# Fitting a minibinder to a Zobellia BLUF domain protein

The surface this binder covers combines an exposed strand edge, a neighboring loop and helical side chains, both greasy and charged. It belongs to a BLUF domain-containing protein from Zobellia, and the binder is a 63-residue miniprotein.

Target sequence: MYSLSYESIHNGQLREVEIEKIITKWREYNKANSITGCLMTYKHKCIQILEGPKDAIKALYNTIESDNRHHNTSIFSENPIDERAFPEFTMAYLPITLEGKDKSGFQRLKMNIAILSDFTNPVHTTAVLFWKKIKEYIDSDAASI

Starting binder: MSEERKKHVELLREKYDEIKEQNPDYQPILEMTEDANLILVDSDGKKFRLNLDEGKIEEYIEQ

The predicted pose of the binder on its target:
């Protein structure tokens, strides 16, 4: 098996119902191709991990890279794997937006990201770096406010 | 990993396994809401959130 994690900047402006349709199609595609993973969105940032057969992962990434709904797509980790970190998820979806008091919501976000990281049991380098990238991005944004 | 975080992970695992047991062919959905609530969705579309403050899984009703 193979795993790949990438980051990109989405072009924004999609309505929630449009996002739900996109995620549903990805879940159907991933199920049909034995792909598991997680997509996180925060502000304009997308961070995604994919796990599955190498040819299927490479084919899906090529489609993602050419998708004009985002830009600056960059792989930050990829490697062969022996075990999936997300074996139970065709696509976990983590849209992240802060509401109300930033401090309280931000603390809940950080706690839930840590819980998800432990729940998925990131057993390979690409999964570890996926969660690290998310934590770094969220921590950097908190510091810049 | 803190003892509190271990208990939260166990609660999430227990609920996930319960949903799978009710319908083994269903792939439970894991989502996070815009206000950072962690959600599990069962085969009937019922949503459950992990309540960090009370340390329990409870039915989630959108506001």
């Amino acid at each position: 098996m193979y795993s790949l994690s990438y980051e990109s900047i989405h072009n924004g402006q999609l309505r929630e119902v449009e996002i739900e349709k996109i995620i549903t199609k990805w879940r159907e595609y991933n199920k049909a191709n034995s792909i598991t993973g997680c997509l996180m969105t925060y502000k304009h940032k997308c961070i995604q991990i994919l796990e599955g057969p190498k040819d299927a992962i490479k084919a899906l990434y090529n489609t993602i890279e050419s998708d004009n709904r985002h830009h600056n797509t960059s792989i930050f980790s990829e490697n062969p794997i022996d075990e999936r970190a997300f074996p139970e998820f065709t696509m976990a979806y983590l849209p992240i937006t802060l509401e109300g008091k930033d401090k309280s919501g931000f603390q809940r976000l950080k706690m839930n990201i840590a819980i998800l990281s432990d729940f998925t049991n990131p057993v390979h380098t690409t999964a570890v770096l996926f969660w690290k990238k998310i934590k770094e991005y969220i921590d950097s944004d908190a510091a810049s406010i | 990993m803190s003892e509190e975080r271990k208990k939260h992970v166990e609660l999430l695992r227990e609920k996930y396994d319960e949903i799978k047991e009710q319908n083994p062919d269903y792939q439970p959905i894991l989502e996070m809401t815009e206000d950072a609530n962690l959600i599990l969705v069962d085969s009937d579309g019922k949503k459950f959130r992990l309540n960090l403050d009370e340390g329990k899984i409870e039915e989630y009703i959108e506001q």

At the start, the binder's first helix lies against the target's Ile115, Asp118 and Phe119, while its first strand pairs with the target's Tyr93. Each candidate changes the best design so far and is compared with it. All structures, and all verdicts on whether binding improves, are computed rather than measured.

## Val9 to Pro, Met32 to Leu, Leu50 to Glu

This candidate ranks far worse and is dropped. It has no reliable pose, so no new contacts can be read. Proline may disrupt the first helix, glutamate puts a charge where Leu50 met the target's Ile115, and leucine reshapes a residue at the strand pairing. Any could be responsible.

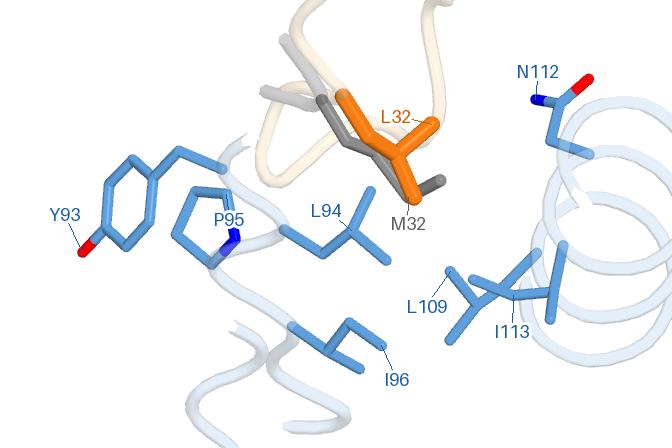
Met32 to Leu near the target's Tyr93, Leu94 and Asn112, with the old side chain gray, the new one orange and target residues blue. Here and below, any dashes link polar atoms that lie close in one sampled model; only those that persist from model to model count as bonds in the text.

## Val9 to Tyr

Predicted affinity falls, so valine stays. Valine touches the target's Ile115, Asp118 and Phe119, whereas tyrosine keeps only the last two. The binder's Arg5 also loses Ile115, suggesting that the ring is too bulky for the helix to sit as before.

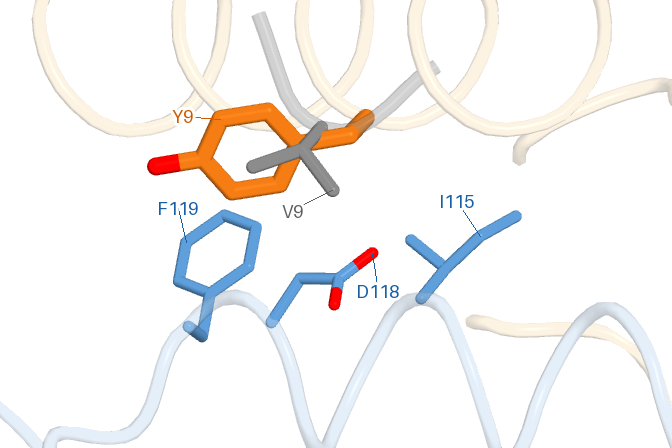
Val9 to Tyr beside the target's Ile115, Asp118 and Phe119.

## Gln27 to Met, Ile29 to Ala, Thr33 to Asn

The result is a predicted gain, and all three changes carry forward. Glutamine hydrogen-bonded to the backbone of the target's Glu88; methionine instead lies along Glu88, Phe89 and Thr90. Ala29 only grazes the target's Arg27, but the binder's Leu30 backbone now hydrogen-bonds to that arginine. Asn33 makes no lasting contact. Methionine's broader packing is a plausible cause, though it is not isolated.

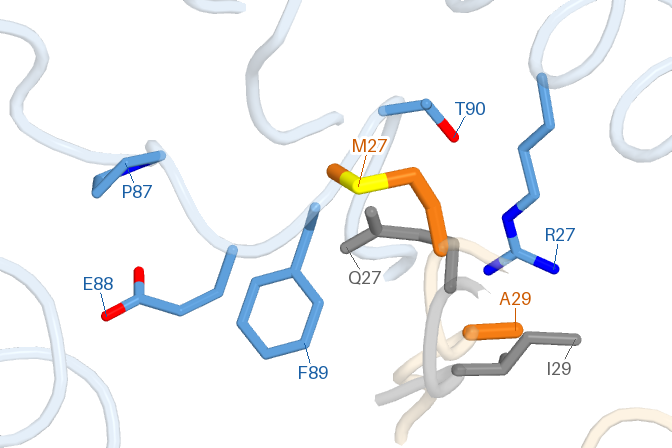
Gln27 to Met and Ile29 to Ala, with the target's Arg27, Glu88, Phe89 and Thr90.

## Phe48 to Trp

The modelled interaction gets weaker, and phenylalanine is kept. Neither ring holds a contact with the target, so the interface offers no explanation.

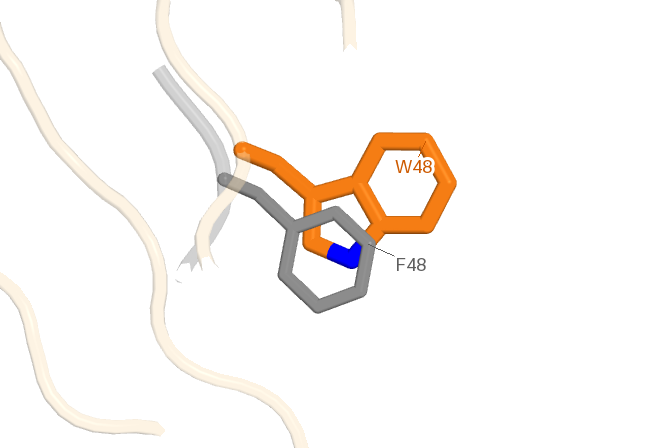
Phe48 to Trp, with no target residue near enough to draw.

## Ala36 to Gly, Val41 to Thr

This pair ranks better and becomes the best design so far. Glycine gives up alanine's contact with the target's Leu109 but keeps the backbone hydrogen bond to Asn112. Position 41 stays off the interface. Elsewhere, the binder's Arg5 and Glu31 gain packing against the target's Met111 and Tyr93, respectively. The binder may settle differently, but neither change can take sole credit.

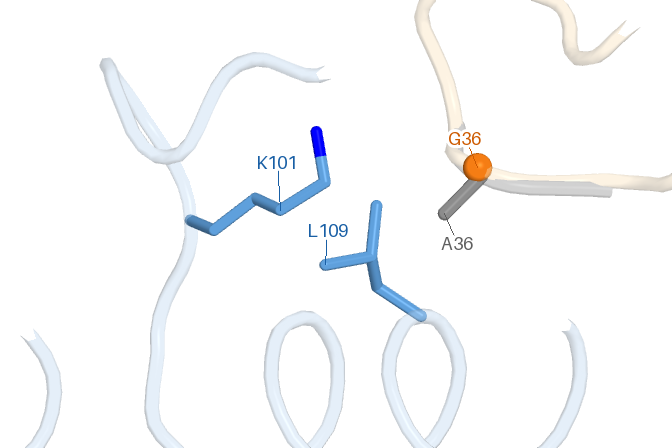
Ala36 to Gly near the target's Lys101 and Leu109.

## Asn23 to Gly

A large predicted loss rules this out. Neither residue has a stable target contact, yet the binder's Leu30 loses its backbone hydrogen bonds to the target's Arg27 and Tyr93. A more flexible loop may position the following strand less well.

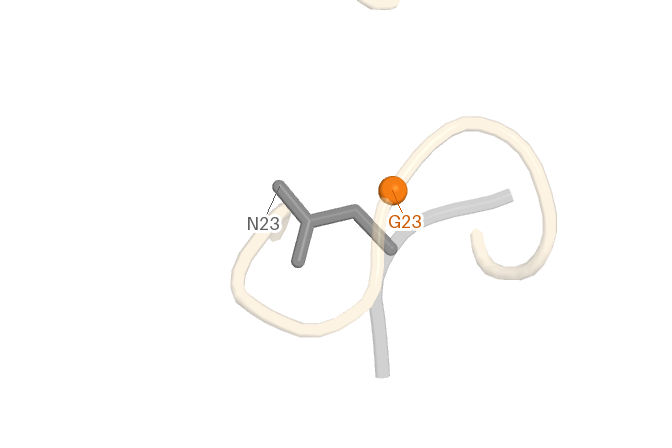
Asn23 to Gly, too far from the target for any of its residues to appear.

## Glu34 to Met, Gly36 to Leu, Leu50 to His

Predicted binding is essentially unchanged, and the candidate is not adopted. Met34 keeps the backbone hydrogen bond to the target's Lys101 and removes a negative charge near its Glu16. Leu36 adds packing on the target's Lys101 and Gly105, while His50 largely lets go of Ile115. These effects may cancel.

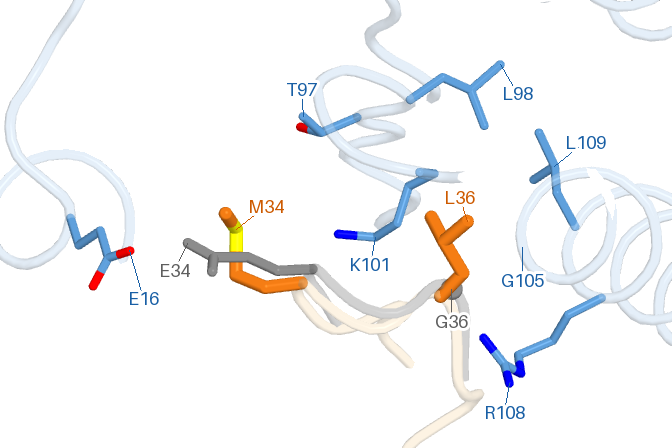
Gly36 to Leu and Glu34 to Met, with target residues including Glu16, Lys101 and Gly105.

## Met27 to Ser, Gly36 to Lys, Leu38 to Arg

The candidate ranks far worse, with no dependable pose, and is discarded. Serine is probably too short to replace methionine along the target's loop. Lysine and arginine bring positive charge toward the target's Lys101 and Arg108 region, which may add repulsion.

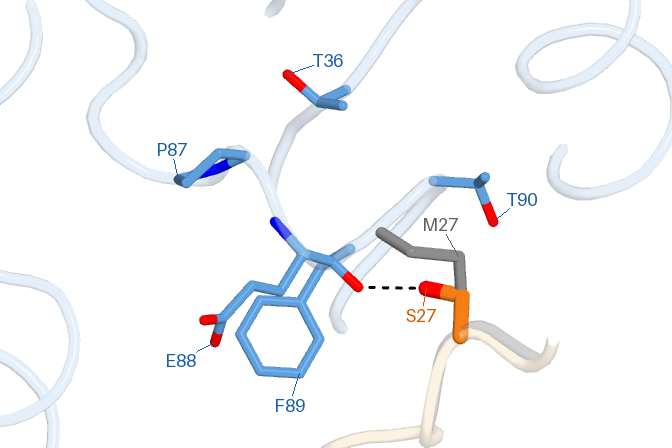
Met27 to Ser by the target's Glu88, Phe89 and Thr90.

## Ala29 to Asp, Leu38 to Ser

Predicted affinity falls sharply, so neither is kept. Aspartate adds a salt bridge to the target's Arg27, and serine swaps leucine's packing on the target's Asn112 for a hydrogen bond. Exposed polar contacts compete with water, and these may not repay the loss of a hydrophobic side chain.

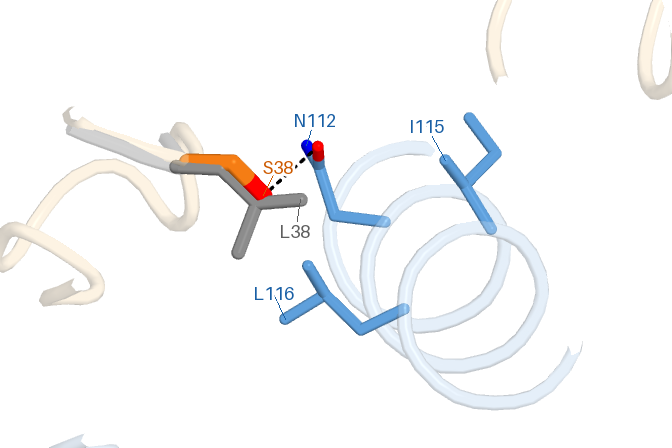
Leu38 to Ser facing the target's Asn112, Ile115 and Leu116.

## Asp35 to Glu

The ranking holds about level, and aspartate remains. Both acids only brush the target's Lys101, so the extra length finds no new partner.

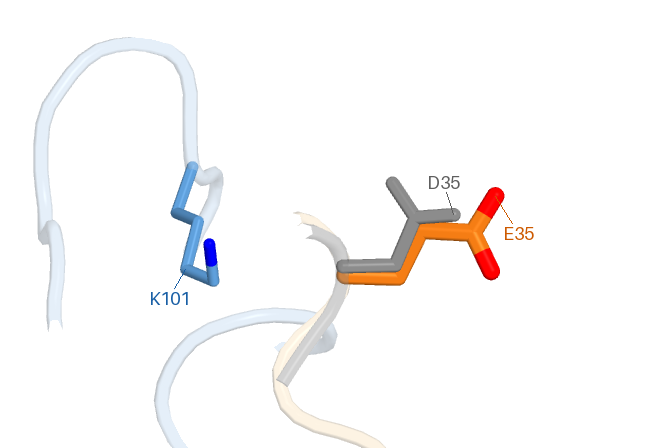
Asp35 to Glu near the target's Lys101.

## Asn37 to Ala

The modelled interaction gets stronger, making this the best design so far. Asparagine skims the target's Arg108 and Asn112, and alanine only Asn112. The contacts do not explain the gain, though shedding a polar group with no good partner might help.

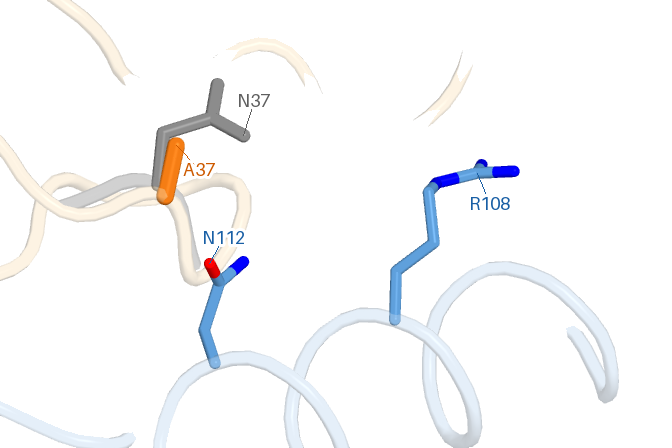
Asn37 to Ala beside the target's Arg108 and Asn112.

## Leu12 to Val, Ala29 to Pro

This candidate ranks much worse and is set aside. Val12 still meets the target's Phe119, and Pro29 still grazes its Arg27. However, the binder's Val9, Arg13 and Asp25 lose contacts with the target's Asp118, Glu88 and Lys31, respectively. Valine suits helices less well than leucine, and proline constrains a strand, so either could distort the binding face.

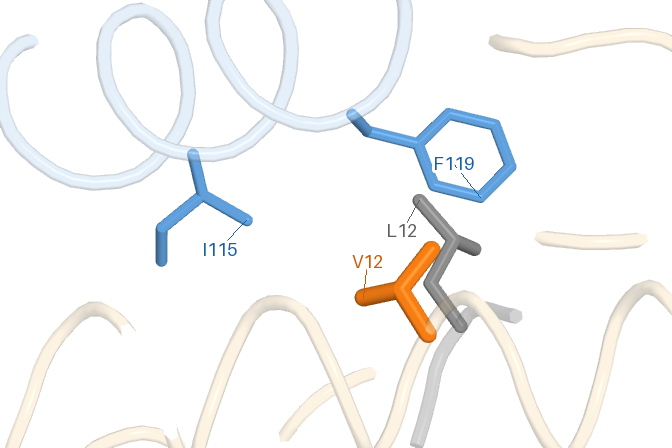
Leu12 to Val near the target's Ile115 and Phe119.

## Asp25 to Gln, Leu30 to Trp, Leu52 to Asn

These give a predicted loss and are not retained. Gln25 drops the backbone hydrogen bond to the target's Lys31. Trp30 reaches the target's Ala92 and Phe119 but loses leucine's backbone bonds to Arg27 and Tyr93. Asn52 trades packing on the target's Arg108 and Asn112 for a hydrogen bond to Asn112. The pose shifts, perhaps to accommodate the large ring.

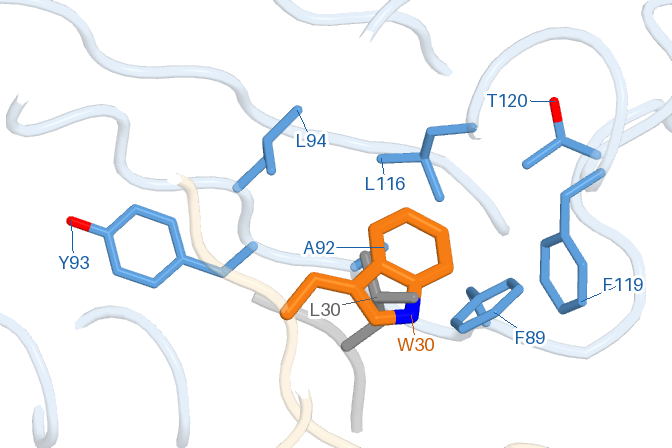
Leu30 to Trp among the target's Phe89, Ala92, Tyr93, Leu116 and Phe119.

## Ala29 to Gln

There is no clear predicted difference, so alanine stays. Glutamine rests more fully against the target's Arg27, but side-chain packing here seems to count for little.

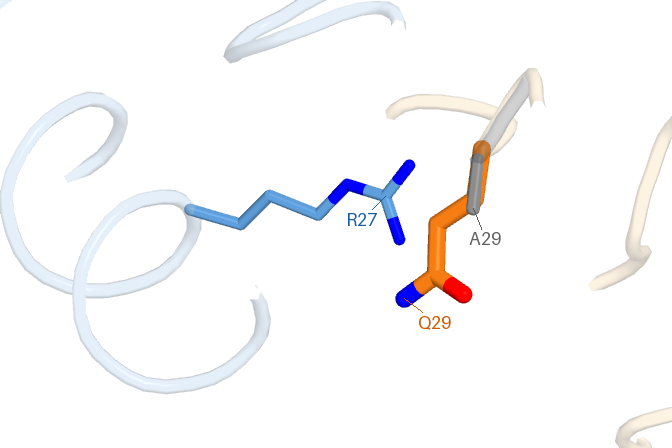
Ala29 to Gln next to the target's Arg27.

## Glu34 to Gln, Leu38 to Met

The pair ranks worse and is left behind. Gln34 keeps the backbone bond to the target's Lys101, and Met38 touches the target's Asn112 and Leu116 just as leucine does. The contacts leave this result unexplained.

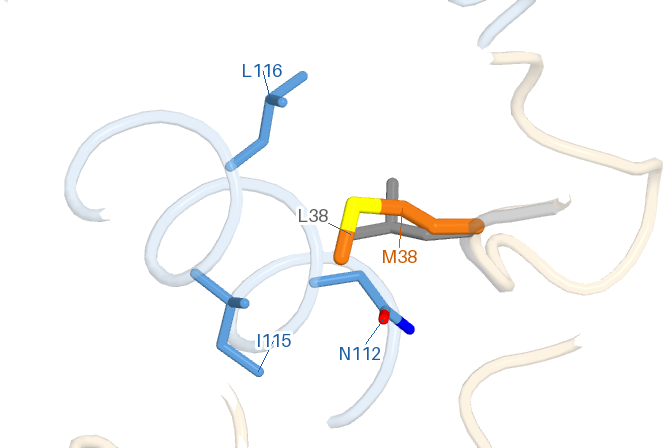
Leu38 to Met against the target's Asn112, Ile115 and Leu116.

## Met32 to Arg

The modelled interaction gets much weaker, and methionine stays. Arginine preserves the pairing with the target's Tyr93 and the packing on Leu94 and Leu109, even adding a hydrogen bond to the Pro95 backbone. But the binder's Leu38 and Leu52 lose packing on the target's Leu116 and Asn112, respectively. Placing a charge among leucines is probably costly.

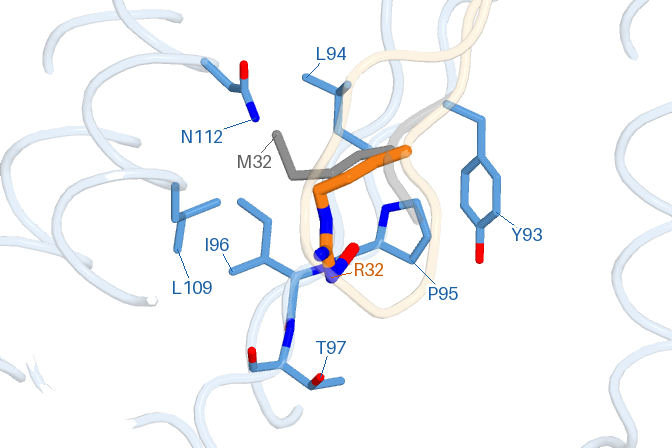
Met32 to Arg with the target's Tyr93, Leu94, Pro95 and Leu109.

## The resulting design

The best design overall comes from the Asn37 to Ala candidate and also carries Met27, Ala29, Asn33, Gly36 and Thr41. It ranks far better than the start, with a confidently predicted interface.

Final binder: MSEERKKHVELLREKYDEIKEQNPDYMPALEMNEDGALILTDSDGKKFRLNLDEGKIEEYIEQ

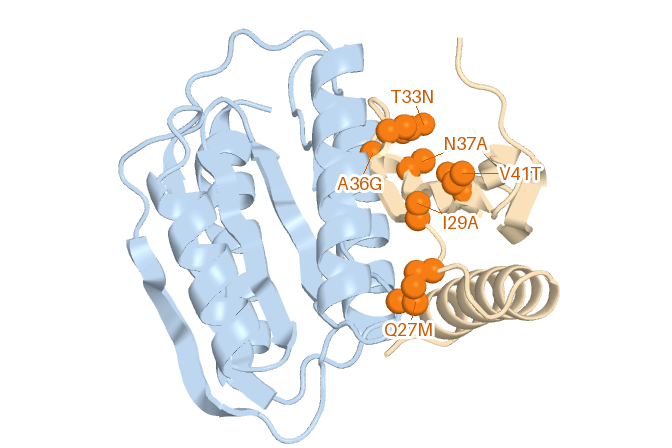
The whole final complex, with the target pale blue, the binder pale orange and side chains that differ from the start as orange spheres.

## What this target wants

The predictions favor hydrophobic coverage of the target's Ile115, Leu116, Phe119 and Phe89, supplied by the binder's compact Val9, its Leu12, Leu30 and Leu38, and the ring of Tyr16. At the rim, the binder's Arg5, Arg13 and Asp53 form salt bridges with the target's Asp118, Glu88 and Arg108, respectively.

The favored designs pair the backbones of binder residues 30 and 32 with the target's Tyr93. Uncharged Met32 suits the target's nearby leucines, Met27 follows its loop at Glu88 to Thr90, and alanine is preferred to asparagine at binder position 37. Positions 29 and 35 tolerate some variation.

The predictions argue against a bulky ring at binder position 9, arginine at 32, glycine at 23 and tryptophan at 48, though the last two sit away from the target. Prolines in the helix or strand and replacements for Leu30 or Leu38 also fare poorly, but only ever appear alongside other changes. An added hydrogen bond or salt bridge does not ensure a predicted gain when packing or strand pairing is lost.